The target is a nucleotidyltransferase domain-containing protein from Eubacteriales, possibly just one domain of it.

Target sequence: MSDGNKEKREMTMGILNKYIDEIKPIFGDGLKKVILYGSYARNDFDADSDIDIMLIIDGEEKNARRHNDLLTNIEVRINLENNVVLIPIIMNKEKFLKYENVIPFYRNVAREGVILYEQ

Starting binder sequence: MEKILELLSEHLSKVGSPVAEEFLKRLANVKTKEDLLALIEEFISSSSQARRLIKEAVREAVRAQ

This is the structural model for those sequences.
């Protein structure tokens, strides 16, 4: 990993820690894990790469949608303030565990992902 | 600041929906970053269509920088 990529990755981890701190109160005990995946997890990102994270929650994904306004406000502000493209997705914990060895996307997240937060 | 407003305006102009046009009209009065964030918050809370539009517009504008 180049010195420039190492610095960018370290800065990105700081941004992600701030994001996680801001979303925790919204989910309370329901936020179980946050996983970084994609190019940032593989360390093969470039200047145009999205920052991909999965929010593993307790409970149904449709119930988490009631928080969409607050979650979108946080995402948009962080993206604008830090000039990053953070893309969070919400995933039910039981669904992820059930299919992590079956669905190719979930398998890739399980294999390559970096755990940023775990309750 | 001027660059992000230019890029947002470009994206929203290409979308062409009534929500995008209303946001574009409001952007003309935005002078500060605080103005922009307040406008964004208002539109995000107004409808799911506006929320999705704004989220994607910001992603695209940041990518284009």
């Amino acid at each position: 990993m180049s010195d420039g990529n190492k610095e960018k990755r370290e800065m990105t981890m700081g941004i992600l820690n701030k994001y996680i701190d801001e979303i925790k109160p919204i989910f309370g005990d329901g936020l179980k894990k946050v996983i970084l995946y994609g190019s940032y997890a593989r360390n093969d990102f470039d200047a145009d790469s999205d920052i991909d994270i999965m929010l593993i929650i307790d409970g149904e994904e449709k119930n988490a949608r009631r928080h969409n306004d607050l979650l979108t406000n946080i995402e948009v502000r962080i993206n604008l303030e830090n000039n990053v493209v953070l893309i969070p997705i919400i995933m039910n914990k039981e669904k992820f565990l059930k299919y992590e060895n079956v669905i190719p996307f979930y398998r890739n997240v399980a294999r390559e992902g970096v755990i940023l937060y775990e309750q | 600041m001027e660059k992000i407003l230019e890029l947002l305006s470009e994206h929203l102009s290409k979308v062409g929906s009534p929500v995008a046009e209303e946001f574009l009209k409001r952007l003309a009065n935005v002078k500060t970053k605080e103005d922009l964030l307040a406008l964004i918050e208002e539109f995000i809370s107004s409808s799911s269509q506006a929320r999705r539009l704004i989220k994607e517009a910001v992603r695209e504008a940041v990518r284009a920088q």

All structures and binding outcomes here are computed predictions, not measurements.

## Round 1: R63V

Q: Would R63V hurt the binder's predicted grip on the target?

A: Yes, predicted binding weakens sharply. In the binder's fourth helix, Arg63 forms a salt bridge with target Asp50 and rests against target Val85, both in loops. Valine is short and uncharged, and the variant has no reliable bound position, plausibly because that bridge is an anchor. The starting design remains the baseline.

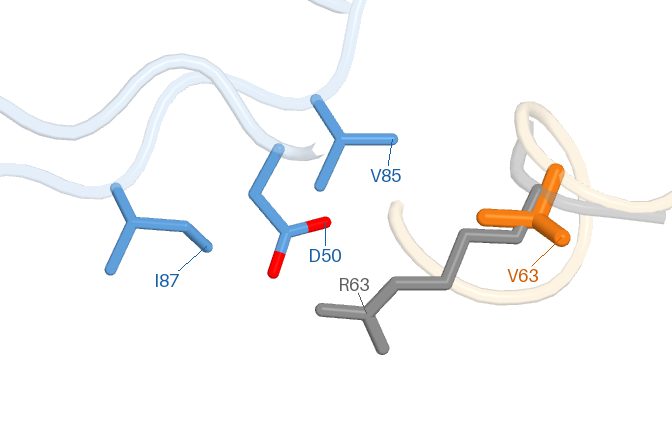
R63V near target Asp50, Val85 and Ile87, with the old side chain gray, the new one orange and target residues blue. These views use one predicted model apiece and draw its polar contacts as dashes; the text follows the consensus of the predictions, so the two can differ.

## Round 2: R63F

Q: Does R63F raise, lower or preserve predicted binding?

A: It lowers it greatly, and the baseline stays. Phenylalanine offers more bulk than valine but cannot pair with target Asp50 either. Again the binder cannot be placed with confidence, suggesting that hydrophobic surface is no substitute for arginine here.

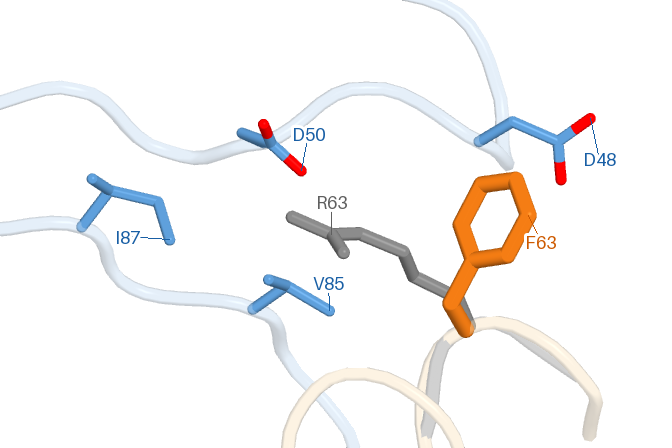
R63F near target Asp48, Asp50, Val85 and Ile87.

## Round 3: K33L

Q: Is K33L a good or bad idea for predicted binding?

A: A good idea: predicted affinity rises, and Leu33 joins the baseline. Lys33, in the binder's third helix, lies against target Glu81 without a salt bridge. Leucine only grazes target Leu80 and Glu81. A nonpolar neighbor may suit Leu80, but such faint contacts do not explain the gain.

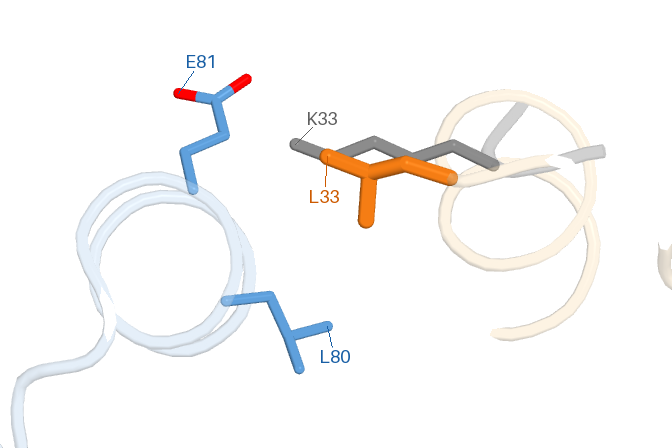
K33L near target Leu80 and Glu81.

## Round 4: L36F

Q: Going by the predictions, should I prioritize L36F?

A: No, predicted binding falls, so Leu36 stays. This third-helix leucine just brushes target Leu80, while phenylalanine presses against it. The added contact does not account for the loss; perhaps the ring crowds its surroundings.

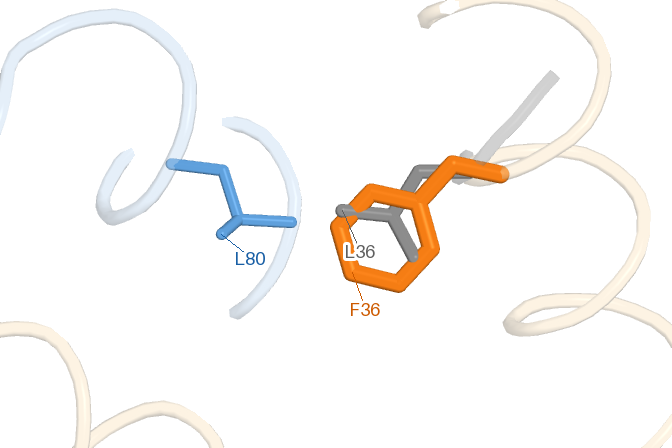
L36F near target Leu80.

## Round 5: K55Q

Q: Is K55Q expected to loosen the binder's hold?

A: No, it is predicted to strengthen it, and Gln55 is carried forward. Lys55, in the binder's fourth helix, touches target Thr72 and Glu75 but forms no salt bridge. Glutamine keeps both contacts and adds a hydrogen bond to Glu75. A well-placed neutral amide seems more useful than a nearby charge.

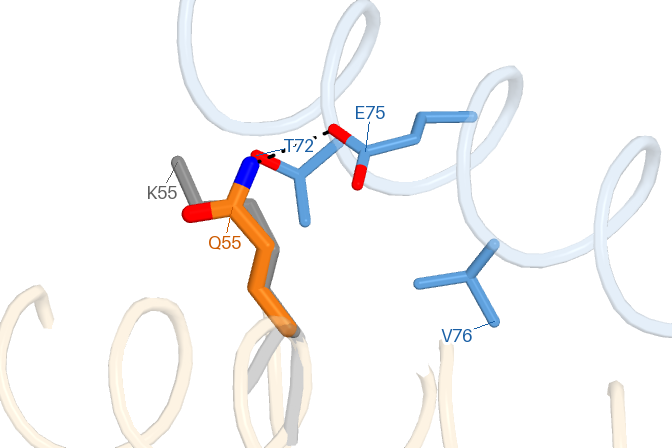
K55Q near target Thr72, Glu75 and Val76.

## Round 6: I4R

Q: Does modelled binding rise, fall or hold with I4R?

A: It falls, and the baseline keeps Ile4. From the binder's first helix, isoleucine sits against target Leu80. Arginine retains that contact and adds a hydrogen bond to the Leu80 backbone. The bond may not repay the cost of putting a flexible, charged side chain on a hydrophobic spot.

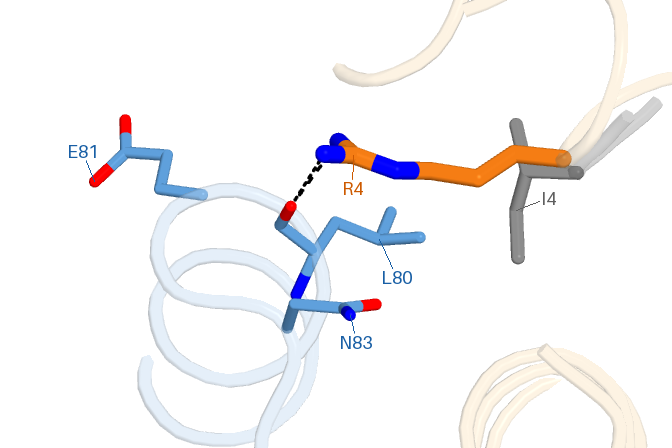
I4R near target Leu80, Glu81 and Asn83.

## Round 7: I4G

Q: How about I4G: good or bad for predicted binding?

A: Bad; predicted binding drops, so Ile4 stays. Glycine loses the contact with target Leu80 and may also loosen the helix. Both mutations at this position point to a preference for a substantial nonpolar side chain.

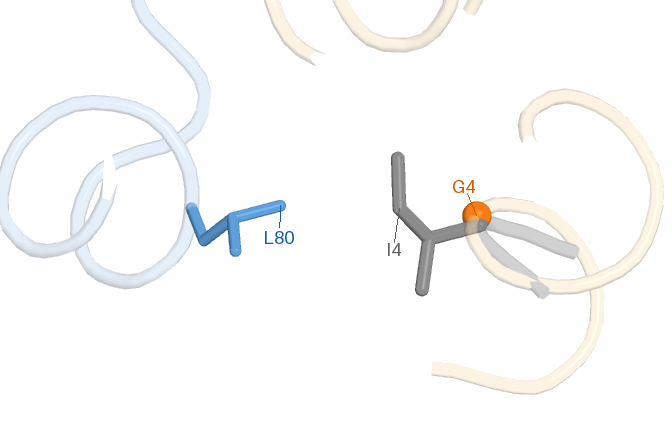
I4G near target Leu80.

## Round 8: I44E

Q: Do the predictions make I44E a priority?

A: No, predicted binding falls steeply, and the mutation is dropped. Ile44, in the binder's third helix, nestles against Asp69, Thr72 and Asn73 on a target helix. With glutamate, no dependable complex emerges. Burying a negative charge beside target Asp69 is probably costly.

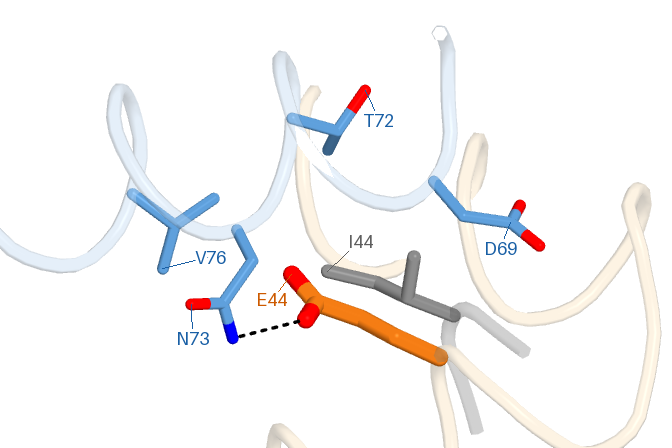
I44E near target Asp69, Thr72, Asn73 and Val76.

## Round 9: Q55P

Q: Would Q55P weaken the modelled interaction?

A: Yes, severely, so Gln55 stays. Proline cannot supply glutamine's hydrogen bond to target Glu75, and the binder's placement becomes uncertain. The earlier lysine lacked that bond too, so the likelier cause is proline disrupting the fourth helix, which carries much of the interface.

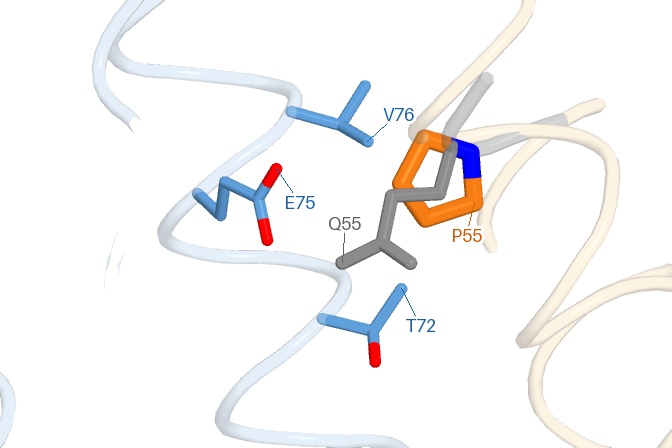
Q55P near target Thr72, Glu75 and Val76.

## Round 10: R59K

Q: Does R59K raise, lower or preserve predicted affinity?

A: It lowers it, leaving the baseline unchanged. Arg59, in the binder's fourth helix, forms a salt bridge with target Glu75 and lies across target Val85 and Ile87. Lysine keeps the nonpolar contacts but misses the bridge, perhaps because it is shorter. Positive charge alone appears insufficient.

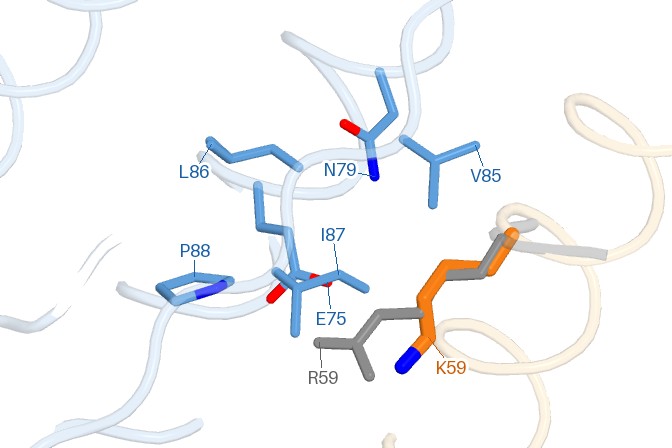
R59K near target Glu75, Val85 and Ile87.

## Round 11: A50G

Q: Is A50G a good or bad move for computed binding?

A: A bad one; computed binding drops, and the binder keeps Ala50. Neither alanine nor glycine touches the target consistently, so contacts give no explanation. Glycine's flexibility may destabilize the fourth helix.

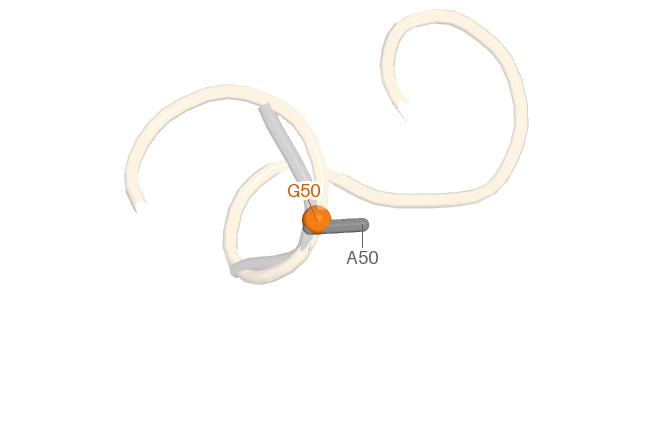
A50G, with no target residue close enough to be drawn.

## Round 12: I40T

Q: On predicted binding, should I prioritize I40T?

A: Yes, predicted binding rises greatly, and Thr40 enters the baseline. Isoleucine and threonine both meet target Val76 from the binder's third helix. The new contacts appear nearby: binder Leu33 settles against target Glu81, and binder Leu36 and Leu37 against target Leu80. The smaller side chain may let this helix sit more snugly.

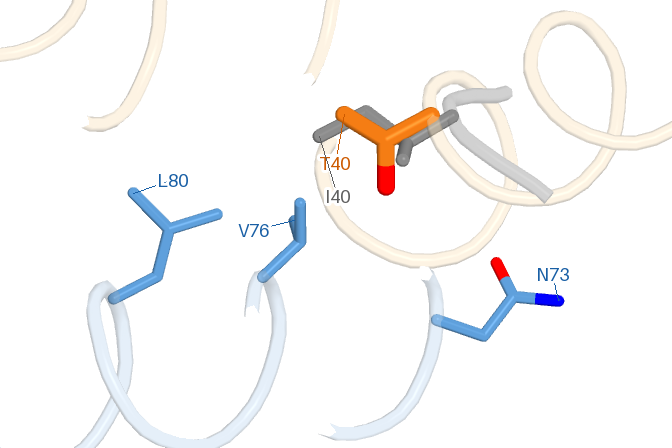
I40T near target Asn73, Val76 and Leu80.

## Round 13: R59K

Q: With Thr40 in the binder, would R59K hurt its predicted grip?

A: Yes, predicted binding weakens again, and the mutation is set aside. Lysine still touches target Val85 and Ile87 but loses arginine's salt bridge to target Glu75. The repeat supports the value of a polar link to that glutamate.

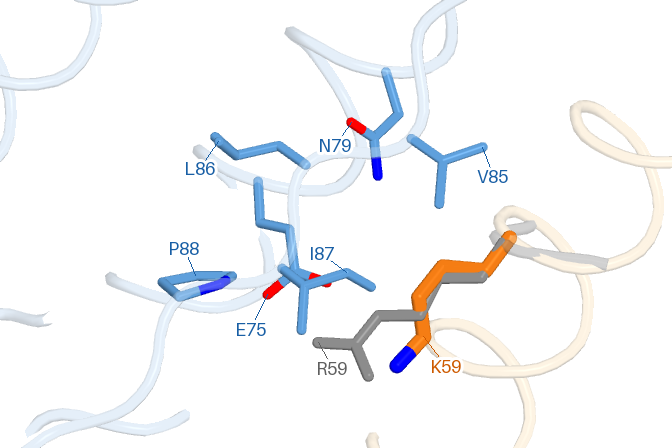
R59K near target Glu75, Val85 and Ile87.

## Round 14: R51M

Q: Does R51M increase, reduce or maintain expected binding?

A: It reduces it greatly, so Arg51 stays. This arginine in the binder's fourth helix touches target Asn68 and Thr72 and forms a salt bridge with target Asp69. Methionine preserves the first two contacts, which points to the missing bridge as the main loss.

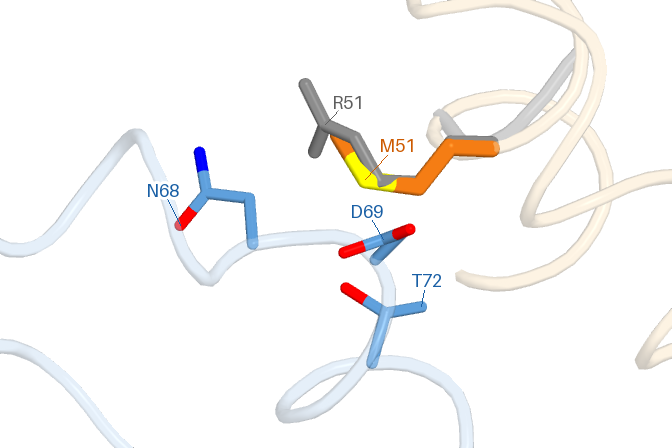
R51M near target Asn68, Asp69 and Thr72.

## Round 15: S45N and R59Y

Q: Are S45N and R59Y together a good or bad idea for predicted binding?

A: A good idea: predicted affinity rises, and both join the baseline. In the binder's third helix, Ser45 only skims target Asp69, whereas Asn45 hydrogen-bonds to target Asn73. Binder Tyr59 replaces arginine's salt bridge with a hydrogen bond to target Glu75, and lies against that residue as well as target Val85 and Ile87. This round alone cannot divide the credit.

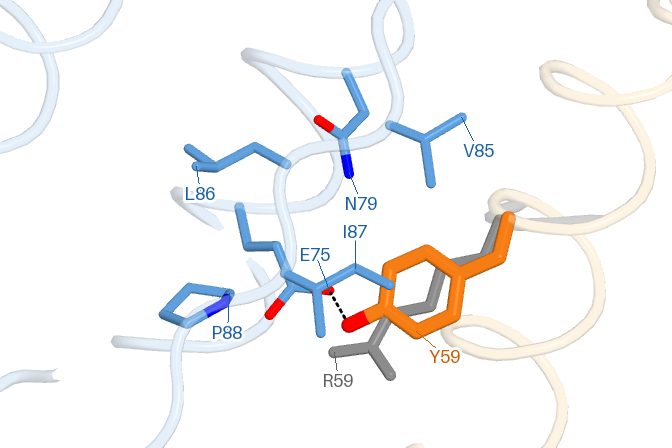
R59Y near target Glu75, Val85 and Ile87.

## Round 16: R51S

Q: Should R51S be a priority, judging by the predictions?

A: No, predicted binding falls sharply, and the baseline holds. Serine loses arginine's contacts with target Asn68, Asp69 and Thr72, and the binder docks differently. Like the methionine result, this suggests that the salt bridge to Asp69 is an anchor.

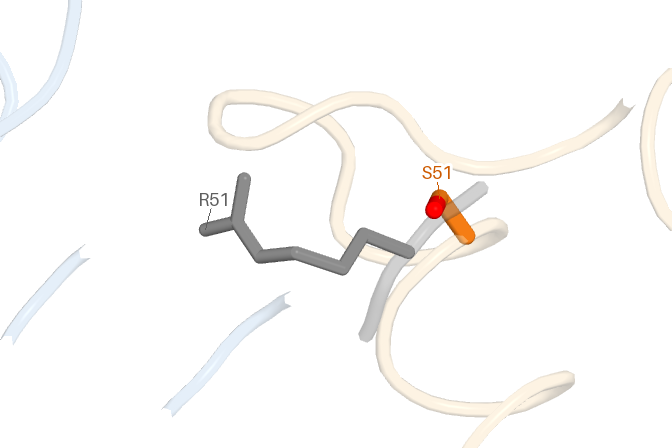
R51S, with the old binder overlaid on the new pose and no target residue close enough to be drawn.

## Round 17: N45S

Q: Would N45S hurt the binder's modelled hold on the target?

A: No, predicted binding holds about steady, and the baseline keeps Asn45. Serine gives up the hydrogen bond to target Asn73 and again just skims target Asp69. Because this variant retains Tyr59, it suggests that R59Y supplied most of the gain in round 15. Tyrosine's hydroxyl and ring seem suited to a site with both acidic and nonpolar residues.

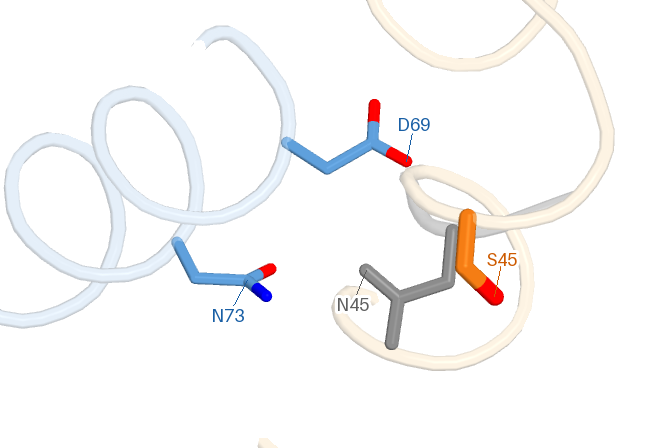
N45S near target Asp69 and Asn73.

## The final design

The best design is the round 15 baseline, carrying K33L, I40T, S45N, K55Q and R59Y. It is predicted to bind far better than the start, with a confidently modelled interface.

Final binder sequence: MEKILELLSEHLSKVGSPVAEEFLKRLANVKTLEDLLALTEEFINSSSQARRLIQEAVYEAVRAQ

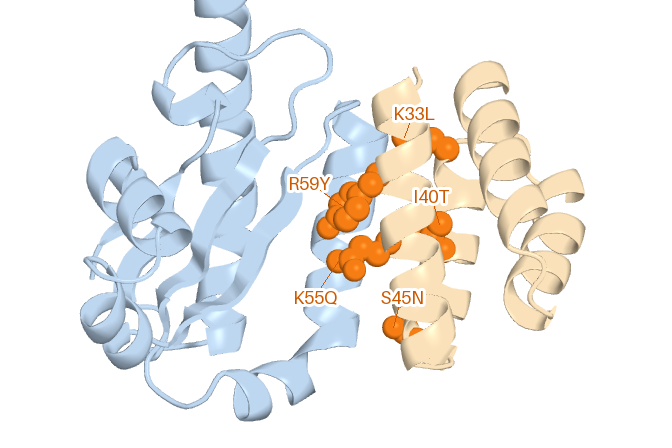
The final complex, with the target pale blue, the binder pale orange and side chains that differ from the start as orange spheres.

## What this target wants

The predictions favor arginines at binder positions 51 and 63, paired with target Asp69 and Asp50. Around target Glu75, they favor side chains that actually make a polar bond: glutamine at binder position 55, and at 59 a tyrosine that also covers target Val85 and Ile87.

Near target Leu80, they favor aliphatic side chains, namely binder Ile4, Leu33 and Leu36. The modest Thr40 is preferred to isoleucine against target Val76, while Ile44 suits the target surface from Asp69 to Val76. Binder position 45 accepts serine or asparagine. Binder Leu37, Glu41, Val58, Val62 and Gln65 also contact the target, but their preferences are untested.

The predictions argue against replacing either anchoring arginine, and against glutamate at binder position 44, lysine at 59, phenylalanine at 36, and arginine or glycine at 4. They also disfavor glycine at 50 and proline at 55, probably because the fourth helix needs to hold its shape.